# Minibinder mutations against a Nudix hydrolase domain-containing protein

The target is a Nudix hydrolase domain-containing protein: MLQRPPRQQYAALCYRIRKKQGQIEVLLATSRDTGRWVIPKGWPMSGKKAHQVAEREAYEEAGVKGKAEKEPFGFYHYRKTLSNGFKIPVRVQVHLLEVEELLKNFPEREARRLEWVSSEEAAQRVNEPELKDLLLQFKERMRPPGPGPLEVKAG

The starting minibinder: MRKYTKHEIVLAAEREKDGIKYHLVFDMKYYFDPDDEKNWVSLIAAVLRLENGKFKTVDAVEMNVALEDLPAIKQKFIEQFKRALQ

Computed backbone of the complex, before any changes:
Amino acid sequence: MLQRPPRQQYAALCYRIRKKQGQIEVLLATSRDTGRWVIPKGWPMSGKKAHQVAEREAYEEAGVKGKAEKEPFGFYHYRKTLSNGFKIPVRVQVHLLEVEELLKNFPEREARRLEWVSSEEAAQRVNEPELKDLLLQFKERMRPPGPGPLEVKAG
Amino acid sequence: MRKYTKHEIVLAAEREKDGIKYHLVFDMKYYFDPDDEKNWVSLIAAVLRLENGKFKTVDAVEMNVALEDLPAIKQKFIEQFKRALQ
Repeated sequence: MLQRPPRQQYAALCYRIRKKQGQIEVLLATSRDTGRWVIPKGWPMSGKKAHQVAEREAYEEAGVKGKAEKEPFGFYHYRKTLSNGFKIPVRVQVHLLEVEELLKNFPEREARRLEWVSSEEAAQRVNEPELKDLLLQFKERMRPPGPGPLEVKAG
Repeated sequence: MRKYTKHEIVLAAEREKDGIKYHLVFDMKYYFDPDDEKNWVSLIAAVLRLENGKFKTVDAVEMNVALEDLPAIKQKFIEQFKRALQ
């Protein structure tokens, strides 16, 4: 009925590469509504581009600073209950964001649990099947190149 | 948590089509964003339909609108609502 932008949210898949072992971790946060594990996400903001919204939600929800990739990494769907009780289907556009800085003080510090986990653990914790798939695709995309014939490292 | 400074719920338009009454309602929560130092509105634009003596939401959109953009955004939703129910 309303001529609408897509019922769409923008999300940041925030990641960091641990220096000691090169392990990749992703950020999960608990949803304020349900307590379920999600990635930072939010509604469109007038005048802001999708990746800018993703960057802002990463800061507001998780204290993460960094530059989100302009091109979407992928999409997933879920049903959201709005504050007026109406349920809508939502498509979430996901942007990769490499962490440049973690801040101790940020708007939602007291409202959410935050955990840095492997992509596999994140895929097990989130509920949405398509988000599980994106987390596993991200692991594969970020997997270090295999050792060449002469570059074997002991574990 | 975002701190809202003001919360308004406004009947923006009403229409009747095929004997059925519809309302367009704006649910607006105002906030100041210290990061960009601007005023914003968390806007839900909802269409309600009268069913069995009660208005029920049948469509809704949520977005964040810079306060300076709010008048134009509201007018666009009003025009879409009226066009859809002409």

All structures and effects on binding described here come from computational prediction, not laboratory measurement.

## Alanine in place of Asp59

What does alanine in place of the binder's Asp59 do to affinity for the target?

It lowers predicted affinity, so the starting design remains the reference, the best design so far. On the binder's fourth strand, Asp59 forms a salt bridge with target Arg7 and hydrogen bonds to the backbone of target Met1 and Leu2. Alanine merely rests against target Arg4, and losing those polar links probably explains the decline.

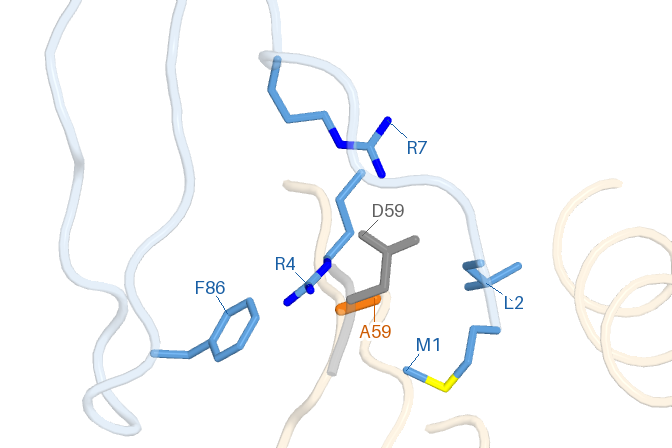
Alanine (orange) in place of binder Asp59 (gray), with target residues including Met1, Leu2, Arg4 and Arg7 in blue. These views use one predicted model apiece and draw its polar contacts as dashes; the description keeps to bonds found in a majority of the models.

## Phenylalanine in place of Asp35 and Val47

Does phenylalanine in place of both Asp35 and Val47 damage the binder's interface?

No, predicted binding improves greatly, and this candidate becomes the reference. In a binder loop, Asp35 only grazes target Arg56, whereas Phe35 lies against both Arg56 and Tyr59. On the third strand, Phe47 keeps valine's contact with target Met1 but loses Leu2. The ring at 35 looks the likelier contributor, though the mutations are not tested separately.

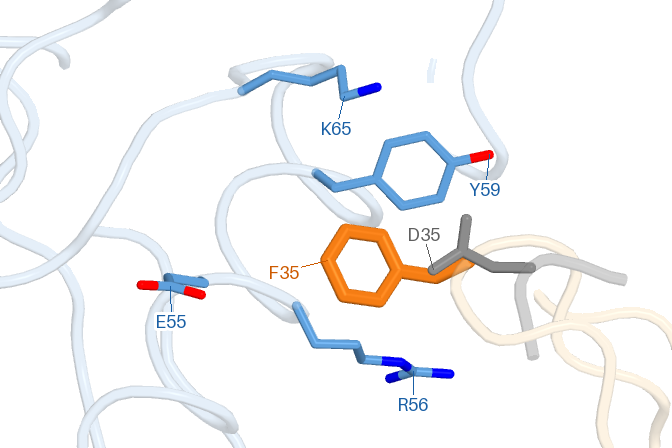
Phenylalanine in place of binder Asp35, with target Glu55, Arg56, Tyr59 and Lys65.

## Isoleucine in place of Trp40

Is the binder worse than the reference with isoleucine in place of Trp40?

Yes, it is predicted to bind far worse, and Trp40 stays. This third-strand tryptophan sits against target Met45 and Lys48, whose long side chains suit a broad ring. The candidate cannot be placed reliably on the target, so its contacts are unknown, but isoleucine may be too small to substitute.

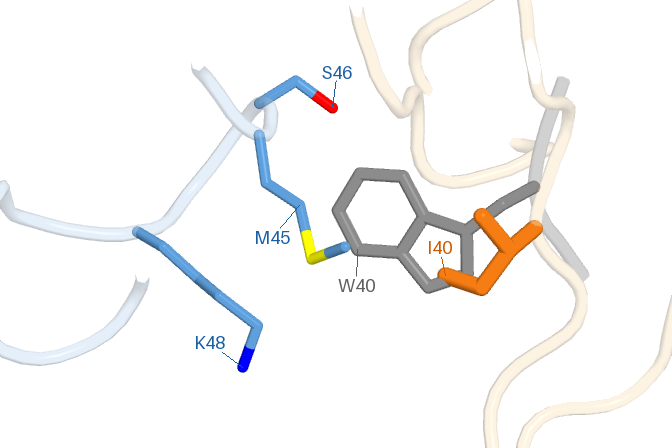
Isoleucine in place of binder Trp40, with target Met45, Ser46 and Lys48.

## Tryptophan in place of Ala60

How does tryptophan in place of the binder's Ala60 affect affinity?

Modelled affinity falls, so the reference keeps alanine. Ala60, on the fourth strand, touches target Phe86. Tryptophan reaches target Trp43, Leu82 and Ile88 instead, while binder Thr57 loses target Phe86 and binder Val61 loses target Arg7. The bulky ring may unsettle the strand despite finding hydrophobic partners.

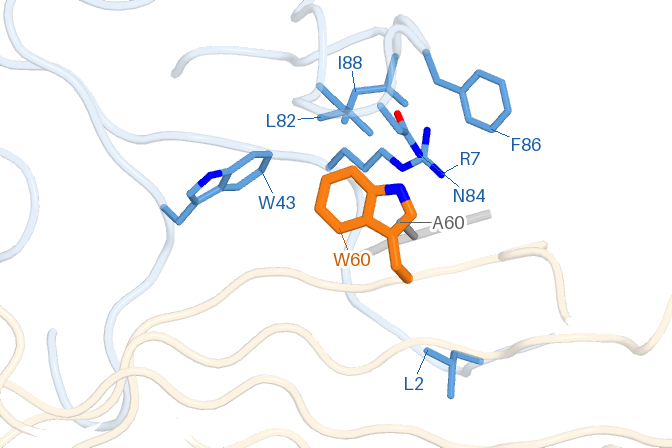
Tryptophan in place of binder Ala60, with target residues including Trp43, Leu82, Phe86 and Ile88.

## Phenylalanine in place of Trp40

Would phenylalanine in place of the binder's Trp40 harm the interface?

Yes, binding is expected to suffer greatly, and the mutation is dropped. Phenylalanine still meets target Met45 but no longer reaches Lys48. Together with the isoleucine result, this suggests that the site needs tryptophan's breadth, beyond simply a hydrophobic or aromatic side chain.

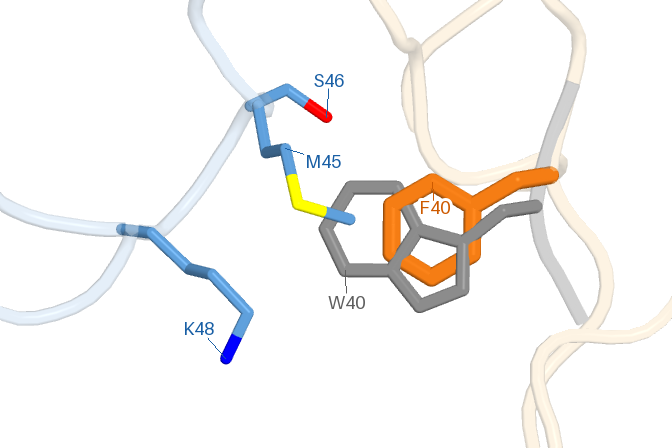
Phenylalanine in place of binder Trp40, with target Met45, Ser46 and Lys48.

## Serine in place of Phe35, methionine in place of Phe81

With serine in place of Phe35 and methionine in place of Phe81, is the binder worse than the reference?

Yes, computed binding is far worse, and neither mutation is kept. Serine gives up the ring's contacts with target Arg56 and Tyr59. Position 81, in the binder's helix, has no lasting contact with the target before or after. Losing Phe35 is a plausible cause, but Met81 could also disturb the binder's own fold.

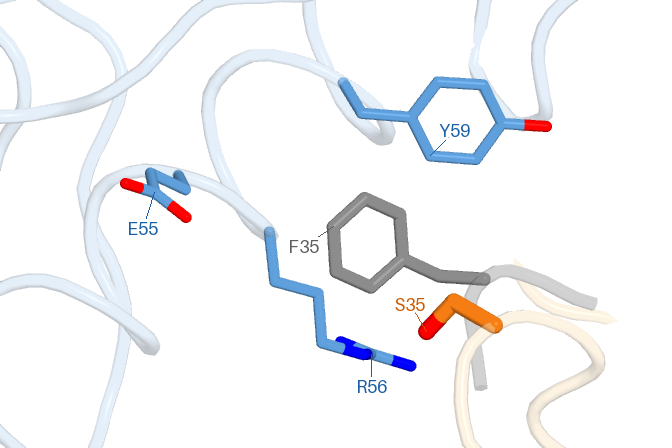
Serine in place of binder Phe35, with target Glu55, Arg56 and Tyr59.

## Serine in place of Asn64

What does serine in place of the binder's Asn64 do to affinity?

Nothing meaningful: predicted affinity holds steady, and Asn64 stays. Either residue on the fourth strand touches target Met45 and forms backbone-to-backbone hydrogen bonds with target Pro44 and Ser46. Such bonds need no particular side chain, which probably explains the tolerance.

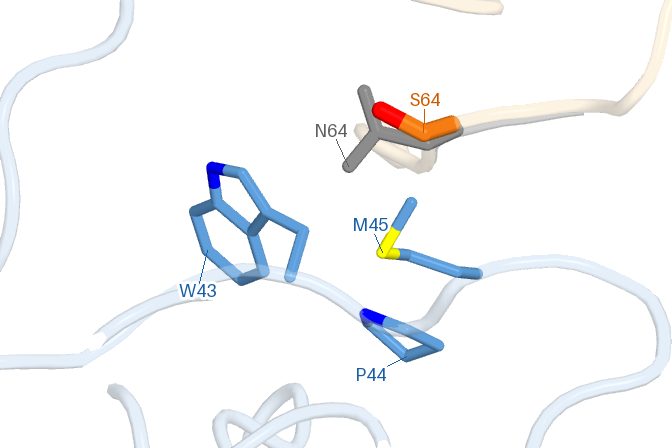
Serine in place of binder Asn64, with target Trp43, Pro44 and Met45.

## Proline in place of Glu62

Does proline in place of the binder's Glu62 damage the interface?

No, it is predicted to benefit binding, and this candidate becomes the reference. Glu62, on the fourth strand, hydrogen bonds to target Trp43 and lies against it and Leu82. Proline loses the bond, keeps both neighbors and adds target Arg7 and Ile88. Although proline often disrupts strands, its compact nonpolar ring seems to suit this largely hydrophobic patch better than a charged group does.

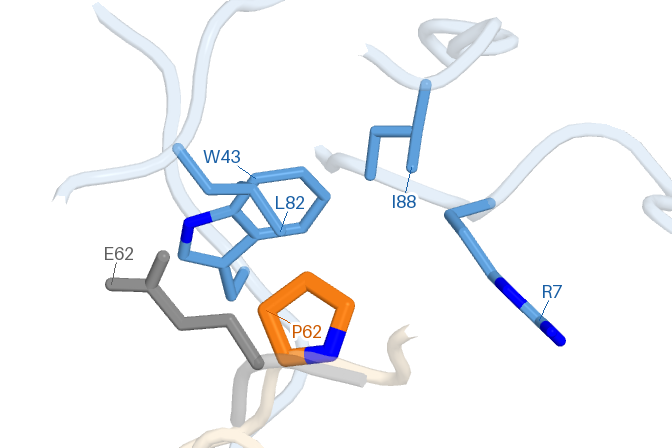
Proline in place of binder Glu62, with target Arg7, Trp43, Leu82 and Ile88.

## Tryptophan in place of Asp59

Is the binder worse than the reference with tryptophan in place of Asp59?

No, modelled binding is about the same, so Asp59 remains. The salt bridge to target Arg7 disappears, as does binder Ala60's backbone hydrogen bond to that residue. In exchange, tryptophan spreads across target Arg4, Pro5, Arg7, Phe86, Ile88 and Pro89. This packing may repay the polar losses in a way alanine cannot.

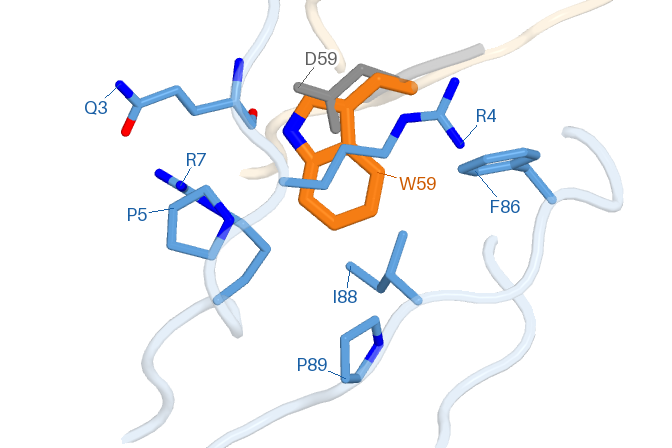
Tryptophan in place of binder Asp59, with target residues including Arg4, Pro5, Arg7 and Phe86.

## Asparagine in place of Asp33, leucine in place of Asn64

What happens to the binder's affinity with asparagine in place of Asp33 and leucine in place of Asn64?

Predicted affinity hardly moves, and neither mutation is carried forward. On the second strand, position 33 trades a salt bridge with target Arg56 for a hydrogen bond to target Glu60, while binder Asp36 switches its salt bridge from target Lys48 to Arg56. Leu64 loses asparagine's side-chain bond to target Pro44 but preserves the backbone pairing. These exchanges may roughly cancel.

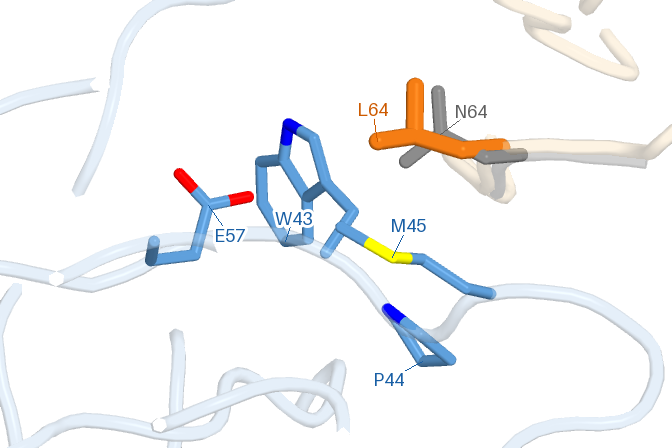
Leucine in place of binder Asn64, with target Trp43, Pro44, Met45 and Glu57.

## Arginine in place of Lys29

Would arginine in place of the binder's Lys29 hurt the interface?

No, binding is expected to hold, and the reference is unchanged. Both residues at this second-strand position only brush target Ser83, so swapping one long, positive side chain for another probably matters little.

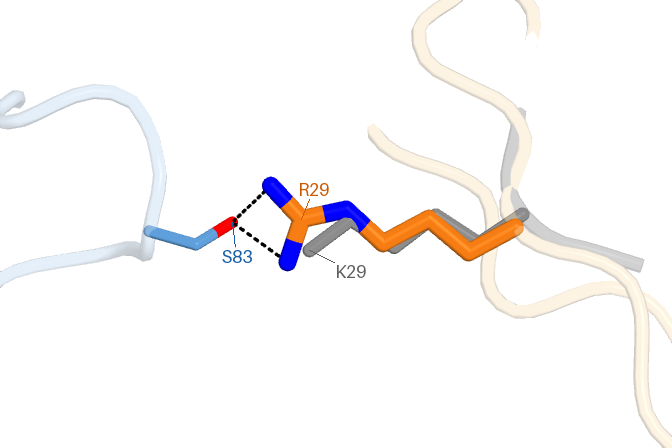
Arginine in place of binder Lys29, with target Ser83.

## Arginine in place of Ile44, isoleucine in place of Asn64

Does the binder fall behind the reference with arginine in place of Ile44 and isoleucine in place of Asn64?

Yes, it is predicted to bind worse, and both mutations are dropped. On the third strand, Arg44 replaces a hydrophobic contact with target Leu82 with a hydrogen bond to target Ser83. Ile64 retains the backbone pairing but loses the side-chain bond to target Pro44. Since position 64 tolerates other residues, Arg44 is the likelier cause, though this candidate does not isolate it.

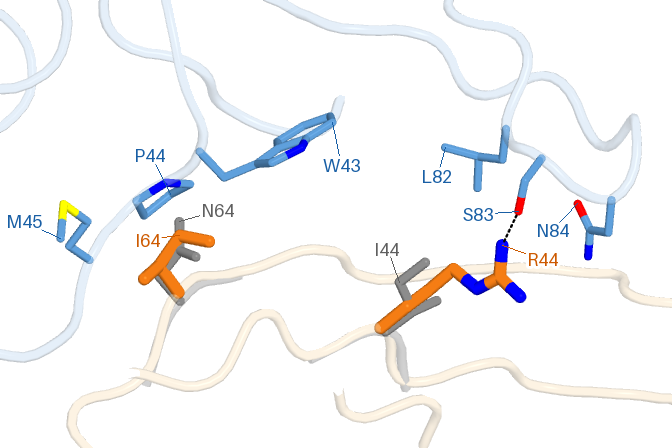
Arginine in place of binder Ile44 and isoleucine in place of Asn64, with target residues including Pro44, Met45, Leu82 and Ser83.

## Tyrosine in place of Phe47, lysine in place of Pro62

What do tyrosine in place of Phe47 and lysine in place of Pro62 do to the binder's affinity?

They lower computed affinity, so the reference stands. Phe47 has no consistent target contact in this reference, and tyrosine only skims target Leu2. Lys62 still meets target Trp43 and Leu82 but loses Arg7 and Ile88. Like glutamate, lysine may be too polar for this patch, although a cost from Tyr47 cannot be excluded.

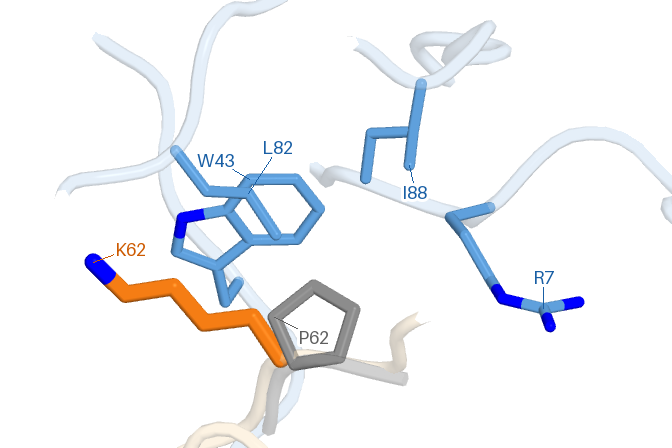
Lysine in place of binder Pro62, with target Arg7, Trp43, Leu82 and Ile88.

## Phenylalanine in place of Asp36

Does phenylalanine in place of the binder's Asp36 harm the interface?

No, predicted binding improves, and this candidate becomes the reference. The loop aspartate forms a salt bridge with target Lys48, whereas phenylalanine nestles against target Met45, Lys48, Gln52 and Arg56. Binder Phe35 also gains contact with target Glu55. Covering the carbon-rich stems of these side chains may be worth more than the salt bridge.

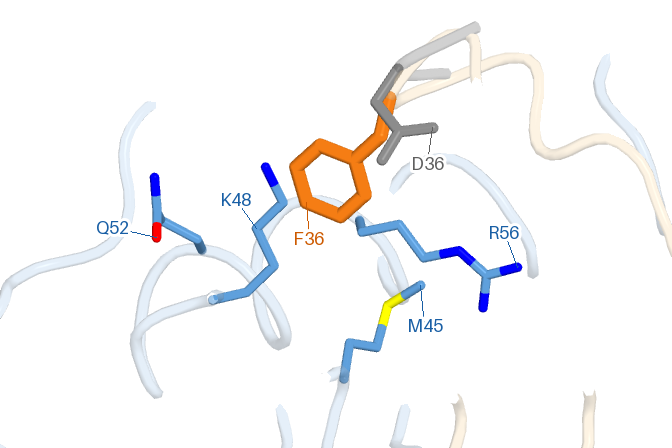
Phenylalanine in place of binder Asp36, with target Met45, Lys48, Gln52 and Arg56.

## Tryptophan in place of Phe36

Is the binder worse than the reference with tryptophan in place of Phe36?

No, it is modelled to bind about equally well, and Phe36 stays. Tryptophan meets the same target residues, Met45, Lys48, Gln52 and Arg56, suggesting that the smaller ring already covers the useful surface.

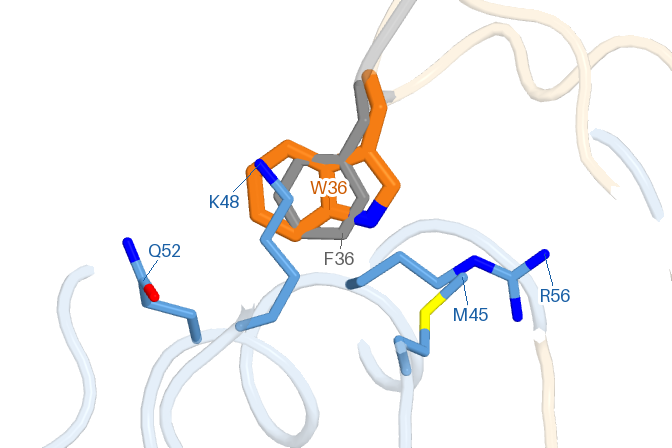
Tryptophan in place of binder Phe36, with target Met45, Lys48, Gln52 and Arg56.

## Glutamate in place of Gln80

How does glutamate in place of the binder's Gln80 affect affinity?

Predicted affinity stays about level, and the reference keeps glutamine. Neither residue at this helix position maintains contact with the target here, so the added charge probably has little to act on.

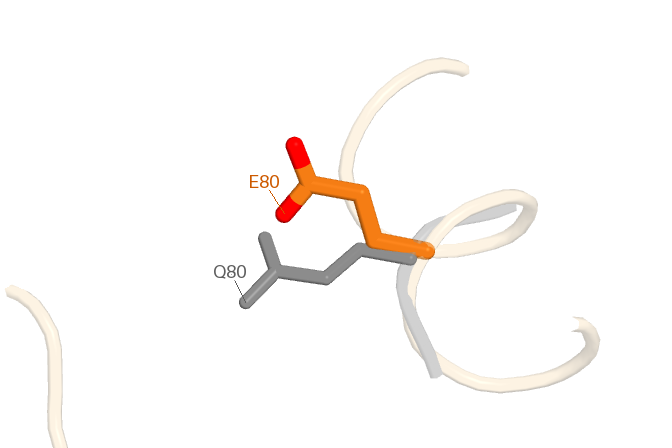
Glutamate in place of binder Gln80, with no target residue near enough to show.

## What the target wants from a binder

The best design overall carries phenylalanine in place of Asp35, Asp36 and Val47, and proline in place of Glu62. It is predicted to bind far better than the start, with a confidently modelled interface.

Its sequence: MRKYTKHEIVLAAEREKDGIKYHLVFDMKYYFDPFFEKNWVSLIAAFLRLENGKFKTVDAVPMNVALEDLPAIKQKFIEQFKRALQ

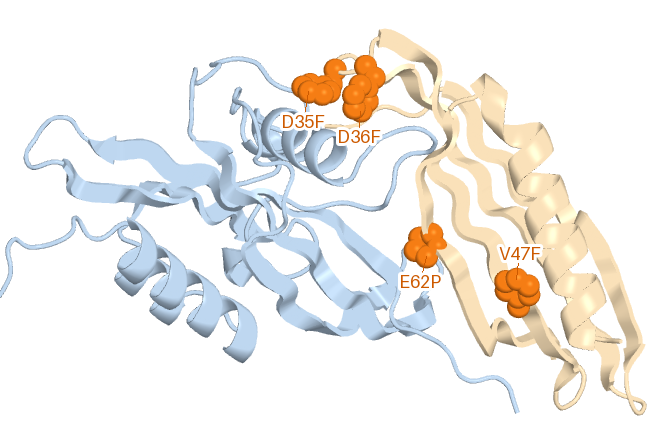
The final complex, with the target pale blue, the binder pale orange and side chains that differ from the start as orange spheres.

The predictions favor aromatic rings over the target surface formed by Met45, Lys48 and the helix bearing Gln52, Arg56 and Tyr59. On the binder, that means tryptophan at 40, phenylalanine or tryptophan at 36, and probably phenylalanine at 35, which changes only alongside other mutations. Phe47 has no demonstrated benefit of its own.

Along the binder's fourth strand, they favor proline at 62 against target Trp43, Leu82 and Ile88, a small residue at 60, and either a salt-bridging aspartate or a broad tryptophan at 59 beside target Arg7. Binder position 64 appears to work mainly through backbone pairing with target Pro44 and Ser46.

The predictions disfavor shrinking binder Trp40, trimming position 59 to alanine and crowding position 60. More tentatively, they argue against charged side chains at binder positions 44 and 62, which face the hydrophobic patch around target Leu82.